Binder design against a bacterial DUF4442 domain-containing protein

The target, a DUF4442 domain-containing protein: MFSKITKLTWMIRLFGLTKVAMIAYCRPSVILLNESTLEIKIPLNRRTRNHIKSMYFGALSVGADITGGFLALPPIQKSKRKIVLVFKDFNAKFLKRAESDVHFICKDGKAVKDLVDLAIKTQERQNYKLNIIATTPKISDDIVAEFELTLSIKDYTNR

The starting minibinder: DDEEDEELLALLMEGIEILIERIRRAEEDGDDEEAIEDLKEQLAETIEFAKMFIEYLKKKREEEQ

Co-folded model of the target and the binder:
């Protein structure tokens, strides 16, 4: 039996293989998916580490990007609307070295669903700043990085 | 559901073809052996998942009959 977690993991990896090689190179795994939260793991290994054996900030950026982006995908798909998503900006704070597998967590799912509904209702571009944290659970619960990504969506269904 | 499962299967087949071609090109170009091995690992994992997913789809169809 294949869970939604397993199916989304492979959808993300195949999106990487077909569209964005950097995502495929990171070999992401979905850890948790529900209405409010997406958690994605990127393993620390030869592909993702820097010269001092911590996760390369490019791989951290990929993790933040896909966690924010794929959190928004289900409500957009369920709406049956032609909604286009971009990120307007990307802000990162690197607080500690990421010295093991990194977990990226975004809990803005309800806000994103509301944003999709608002974009449809208003027919105007809607923006929301996503908050994403990165941790290394094999080491501790400490936050190793914080990300702010501004999600920007607009409904183009009838234009 | 069935449309989503069929789409995932099609993407798995496409991904396998892409990985096979990337390995061929990397070997022709004399790329780094570790990079080629990473691609082969990705191919093996993708094939293994595709086999399990195909078996899942067969069982799903049997239950619907």
């Amino acid at each position: 039996m294949f869970s939604k977690i397993t199916k989304l993991t492979w959808m993300i990896r195949l999106f990487g293989l077909t569209k964005v090689a950097m995502i495929a190179y990171c070999r992401p795994s979905v850890i948790l998916l529900n209405e409010s939260t997406l958690e994605i793991k990127i393993p620390l290994n030869r592909r993702t580490r820097n010269h001092i054996k911590s996760m390369y900030f490019g791989a951290l950026s990929v993790g933040a990007d896909i966690t924010g982006g794929f959190l928004a995908l289900p409500p957009i798909q369920k709406s049956k609307r032609k909604i286009v998503l971009v990120f307007k900006d990307f802000n990162a704070k690197f607080l500690k070295r990421a010295e093991s597998d990194v977990h990226f967590i975004c809990k803005d799912g309800k806000a994103v669903k509301d944003l999709v509904d608002l974009a449809i209702k208003t027919q105007e571009r809607q923006n929301y700043k996503l908050n994403i944290i990165a941790t290394t659970p094999k080491i501790s619960d400490d936050i190793v990085a914080e990300f702010e990504l501004t999600l920007s969506i607009k409904d183009y269904t009838n234009r | 559901d069935d449309e989503e499962d069929e789409e995932l299967l099609a993407l798995l087949m496409e991904g396998i073809e892409i990985l096979i071609e990337r390995i061929r090109r990397a070997e022709e170009d004399g790329d780094d052996e570790e990079a080629i091995e990473d691609l082969k690992e990705q191919l093996a994992e993708t094939i293994e998942f595709a086999k399990m997913f195909i078996e899942y789809l067969k069982k799903k169809r049997e239950e619907e009959q």

All structures and binding outcomes here were predicted by computer, and none was measured.

The first variant, F49L, replaced a second-helix phenylalanine that lay against the target's Phe2, Thr6 and Trp10. The result was a large predicted loss. Leucine no longer reached Thr6, and the binder's Leu8 and Gln42 also lost contacts. The broad ring probably filled this aromatic patch in a way leucine could not.

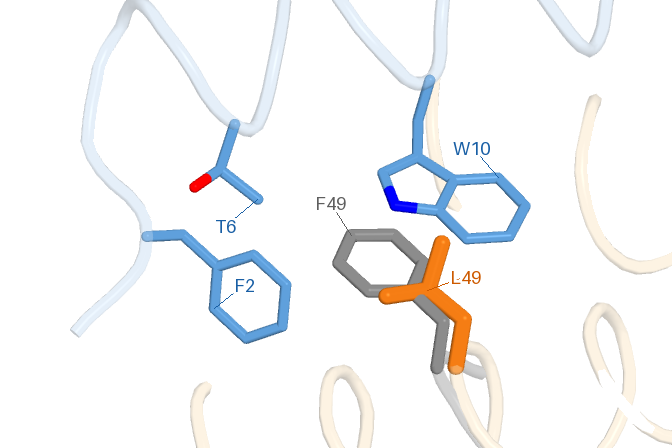
F49L beside target Phe2, Thr6 and Trp10, with the old side chain gray, the new one orange and target residues blue. The close-ups each come from a single predicted structure, whose polar contacts are dashed; the description keeps to bonds found in a majority of the models.

L12I altered a first-helix leucine that rested on the target's Leu14. This brought a predicted loss. Isoleucine kept that contact, while the binder's Phe49 lost the target's Thr6. A side chain that branches next to the backbone suits a helix less well, which may explain the cost.

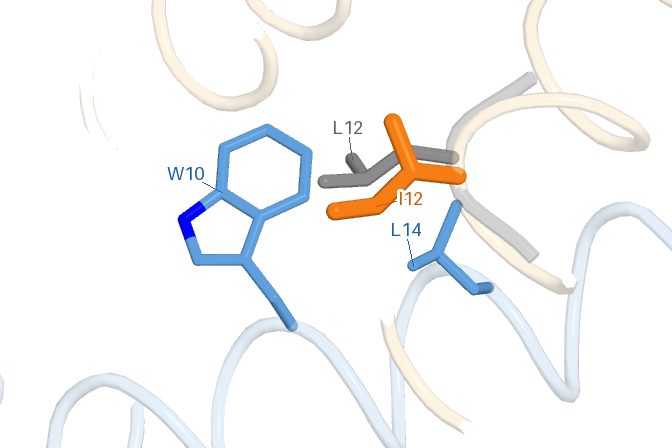
L12I with target Trp10 and Leu14.

I54T changed a second-helix residue with no consistent target contact. Predicted binding was essentially unchanged. Threonine also stayed clear of the target.

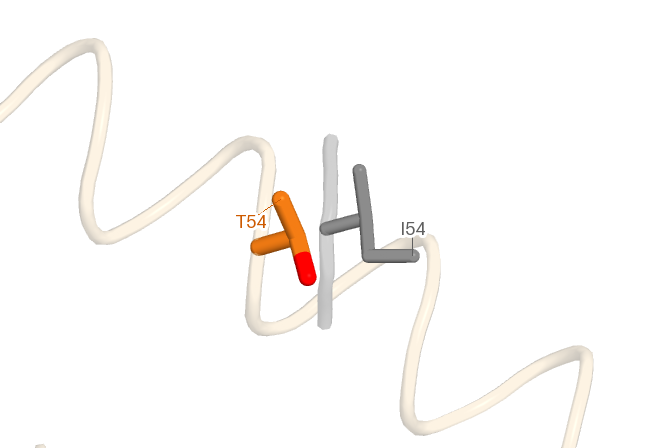
I54T, with no target residue near enough to draw.

The next variant combined L12I, G15L and M52Y. The binder's Leu12 had touched target Leu14, Gly15 had grazed Leu14 and Leu17, and Met52 had met Phe2. A large predicted loss followed, and the binder could not be placed reliably. Leucine may have crowded the narrow space over Gly15, but that substitution was not isolated, and L12I was already unfavorable alone.

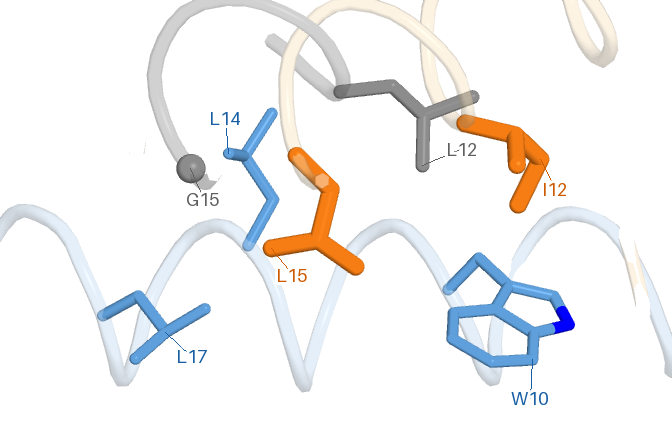
G15L and L12I with target Trp10, Leu14 and Leu17.

I20K, Q42D and M52K came together. The binder's Ile20 had no regular target contact, Gln42 lay against target Arg27, and Met52 against Phe2. The combination gave a predicted gain and became the parent sequence. Asp42 formed salt bridges with the target's Arg27 and Arg47, Lys52 only brushed Phe2, Lys20 stayed off the interface, and the binder's Tyr56 gained target Met1. Placing an acid among arginines is a plausible reason, though the substitutions were not tested separately.

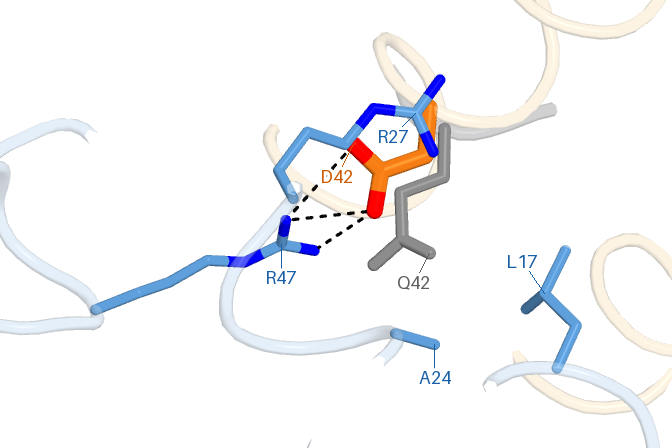
Q42D with target Leu17, Ala24, Arg27 and Arg47.

L11M replaced a first-helix leucine touching the target's Met11 and Leu14. The prediction hardly moved. Methionine kept only Leu14, suggesting that this hydrophobic position tolerated some change in shape.

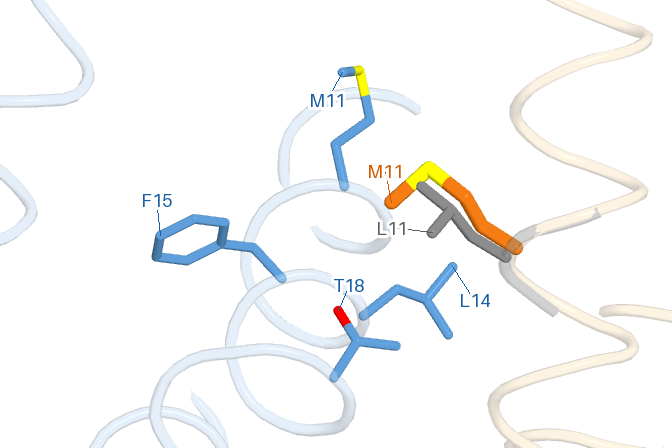
L11M with target Met11, Leu14, Phe15 and Thr18.

L11M was then joined by I18V and Y56D. The binder's Leu11 had contacted target Met11 and Leu14, Ile18 had met Thr18, and Tyr56 had covered Met1 and Phe2. There was no clear predicted gain or loss. Met11 of the binder again kept only Leu14, Val18 touched Leu17 instead of Thr18, and Asp56 hydrogen-bonded to the Met1 backbone while still meeting Phe2. The new contacts may have offset those given up.

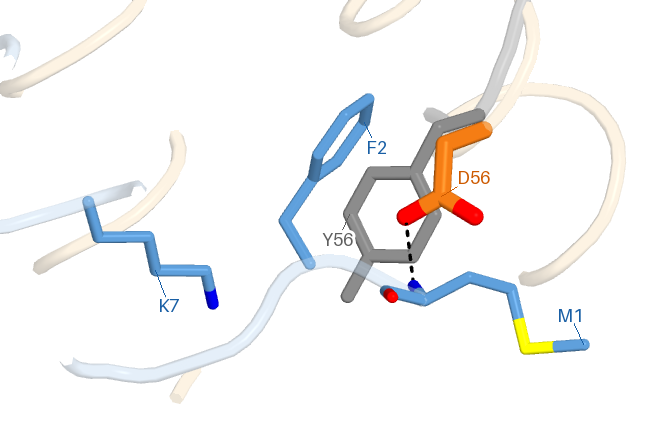
Y56D with target Met1, Phe2 and Lys7.

E7K reversed the charge of a first-helix residue that just reached the target's Met11. It was neutral in the prediction. The lysine made no lasting contact, consistent with a position at the interface margin.

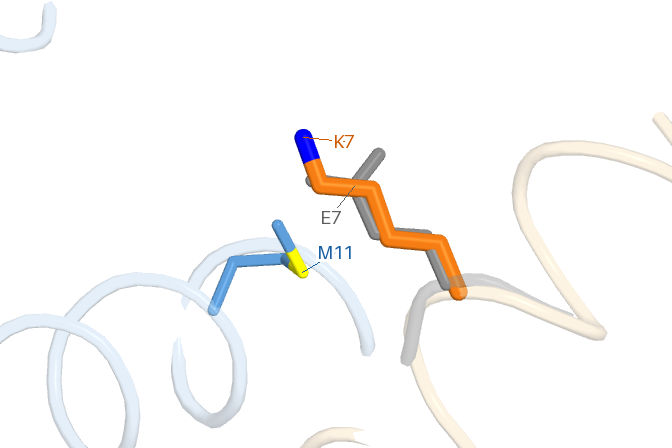
E7K with target Met11.

F53L replaced a second-helix ring lying against the target's Phe2. Predicted binding stayed level. Leucine kept Phe2, while on the first helix Leu12 gained target Trp10 and Leu8 lost Lys7 and Trp10. Unlike position 49, this site appeared able to do without an aromatic ring.

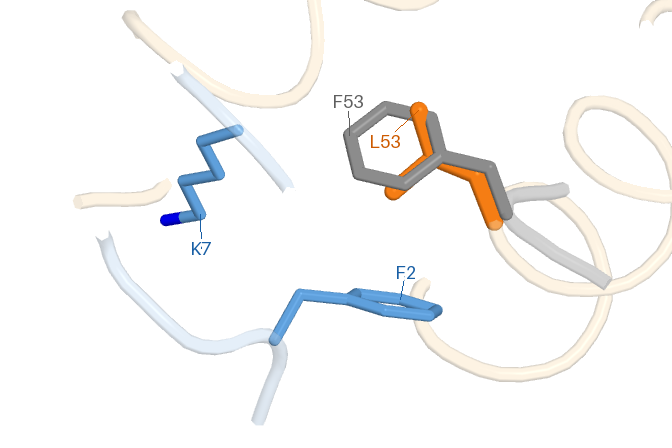
F53L with target Phe2 and Lys7.

E14V changed a first-helix glutamate resting on the target's Thr18. The variant was predicted to bind about as well as the parent sequence. Valine scarcely reached Thr18, so that contact probably contributed little.

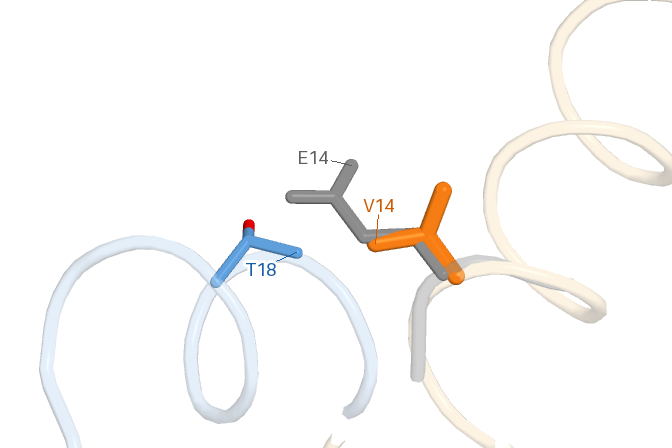
E14V with target Thr18.

E4I, E34L and D38A removed acids from both helices. The binder's Glu4 had skimmed target Gln77, while Glu34 and Asp38 formed salt bridges with Arg46, and Glu34 also made a backbone hydrogen bond to it. Together they produced a predicted loss. Ile4 had no consistent contact, Leu34 still leaned on Arg46, Ala38 made a backbone hydrogen bond with Arg47, and the binder's Glu41 paired with Arg47. Leaving Arg46 without its acidic partners was the likeliest cause, although no single substitution could be blamed.

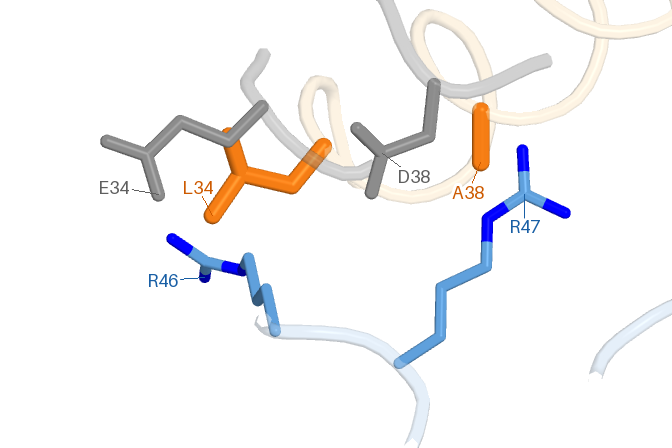
D38A and E34L with target Arg46 and Arg47.

L8W enlarged a first-helix residue seated against the target's Lys7, Trp10 and Met11. No appreciable predicted change resulted. Tryptophan added Leu14, but the binder lost Asp5's salt bridge to Lys7, Leu11's contact with Met11 and Glu34's backbone hydrogen bond to Arg46. The extra surface seemed to be paid for elsewhere.

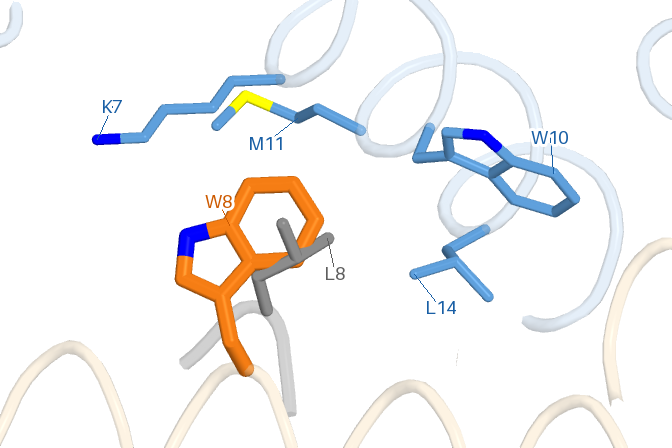
L8W with target Lys7, Trp10, Met11 and Leu14.

L12A shortened the binder leucine that rested on target Leu14. It yielded a predicted gain and was carried into the parent sequence. Alanine still touched Leu14, and the binder's Asp1 gained a salt bridge with target Lys80 while Glu4 settled against Gln77. The binder's Phe49 lost Thr6, as it had with L12I, so that contact did not explain the opposite outcomes. A small, helix-favoring residue may have let the first helix sit better than either leucine or isoleucine did.

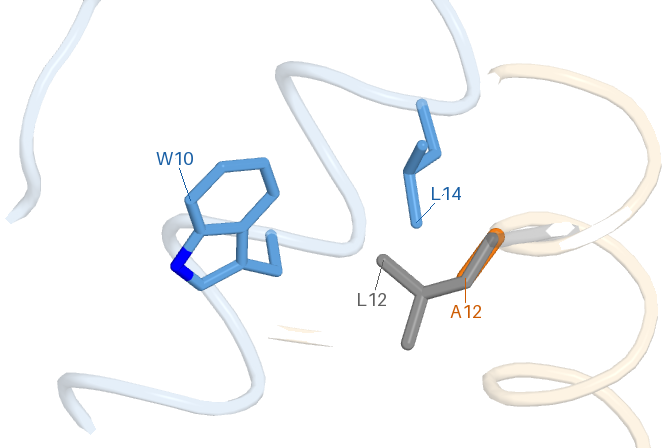
L12A with target Trp10 and Leu14.

A35E put an acid at a second-helix position without a regular target contact. The predicted effect was negligible. Glutamate hydrogen-bonded to the target's Tyr25 and formed a salt bridge with Arg46, while the binder's Tyr56 lost Met1. Arg46 already had acidic partners, so another may have added little.

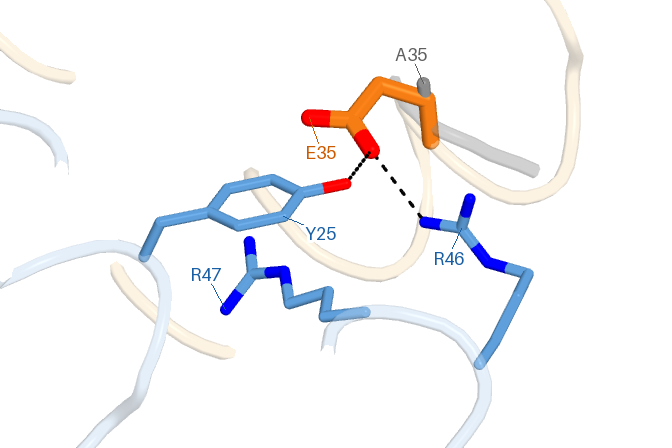
A35E with target Tyr25, Arg46 and Arg47.

A35E was next combined with E34D and Y56E. The binder's Ala35 had made no stable contact, Glu34 had paired with target Arg46, and Tyr56 had lain over Met1 and Phe2. Predicted binding held steady. Asp34 touched Arg46 without a salt bridge, Glu35 only grazed Tyr25 and Arg46, and Glu56 kept both of tyrosine's contacts while hydrogen-bonding to the Met1 backbone. Position 56 again appeared not to need a ring.

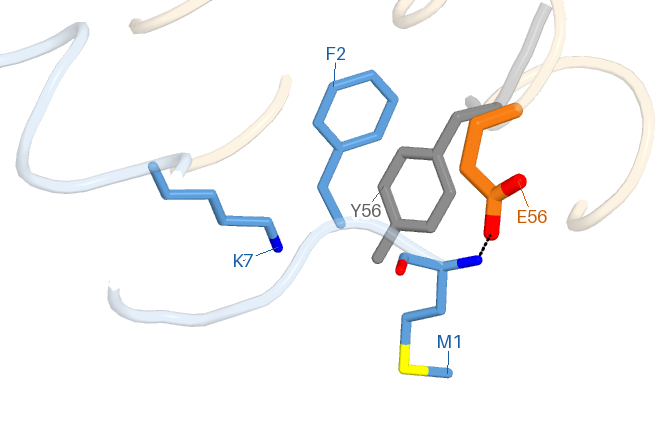
Y56E with target Met1, Phe2 and Lys7.

E34D alone shortened the binder glutamate that lay along target Arg46 and paired with its charge. This made little predicted difference. Aspartate kept the contact but not the salt bridge, which was perhaps dispensable while the binder's Asp38 remained.

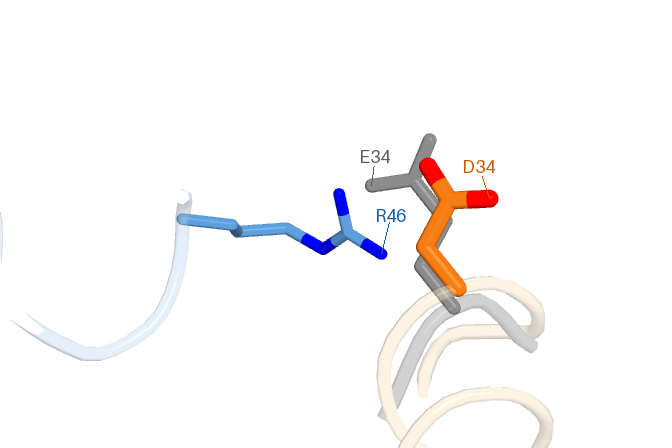
E34D with target Arg46.

L8G, L11F and Y56K were made together. The binder's Leu8 had contacted target Lys7, Trp10 and Met11, Leu11 had met Met11 and Leu14, and Tyr56 had touched Met1 and Phe2. The predicted loss was large. The binder shifted, with Gly8 only brushing Lys7 and Trp10, Phe11 spreading across Lys7, Trp10, Met11 and Leu14, and Lys56 keeping just Phe2. The salt bridges from binder Asp1 and Asp5 disappeared, and Glu4 moved from target Gln77 to Lys4 and Lys7. Glycine probably removed an anchor and loosened the helix, but the other substitutions may have contributed.

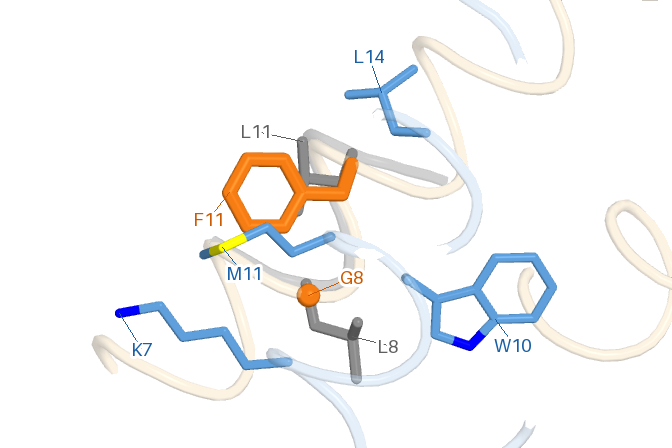
L11F and L8G with target Lys7, Trp10, Met11 and Leu14, the old binder overlaid on the new pose.

The best design carried L12A, I20K, Q42D and M52K. It showed a large predicted gain over the start, with a confidently modelled interface.

Its sequence: DDEEDEELLALAMEGIEILKERIRRAEEDGDDEEAIEDLKEDLAETIEFAKKFIEYLKKKREEEQ

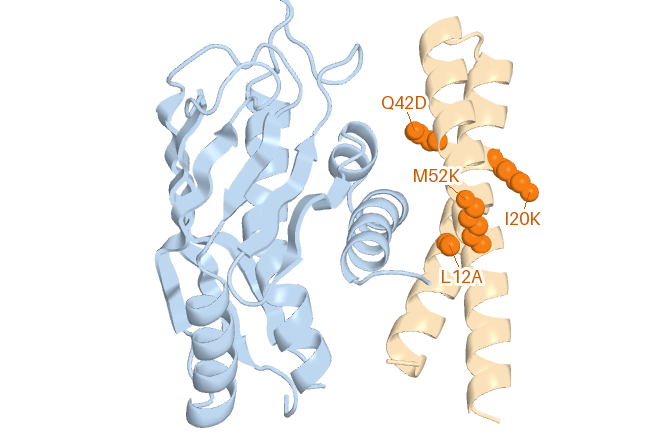
The final complex, with the target pale blue, the binder pale orange and side chains that differ from the start as orange spheres.

The predictions favored hydrophobic cover for the target's Phe2, Trp10, Met11 and Leu14. Binder position 49 did better with phenylalanine than leucine, position 8 accepted leucine or tryptophan, and position 11 leucine or methionine. Position 12 did best with alanine. Positions 53 and 56 tolerated non-aromatic residues.

They also favored acids facing the target's basic residues: binder Asp38 and Asp42 toward Arg46, Arg47 and Arg27, Glu45 toward Arg13 and Arg27, and Asp1 and Asp5 toward Lys80 and Lys7. This rested on modelled contacts and combined substitutions, and an extra acid at position 35 brought no predicted gain.

The predictions argued against leucine at binder position 49 and isoleucine at 12. With less certainty, since these came only in combinations, they also argued against glycine at 8, bulk at 15 and removing the acids at 34 and 38 together.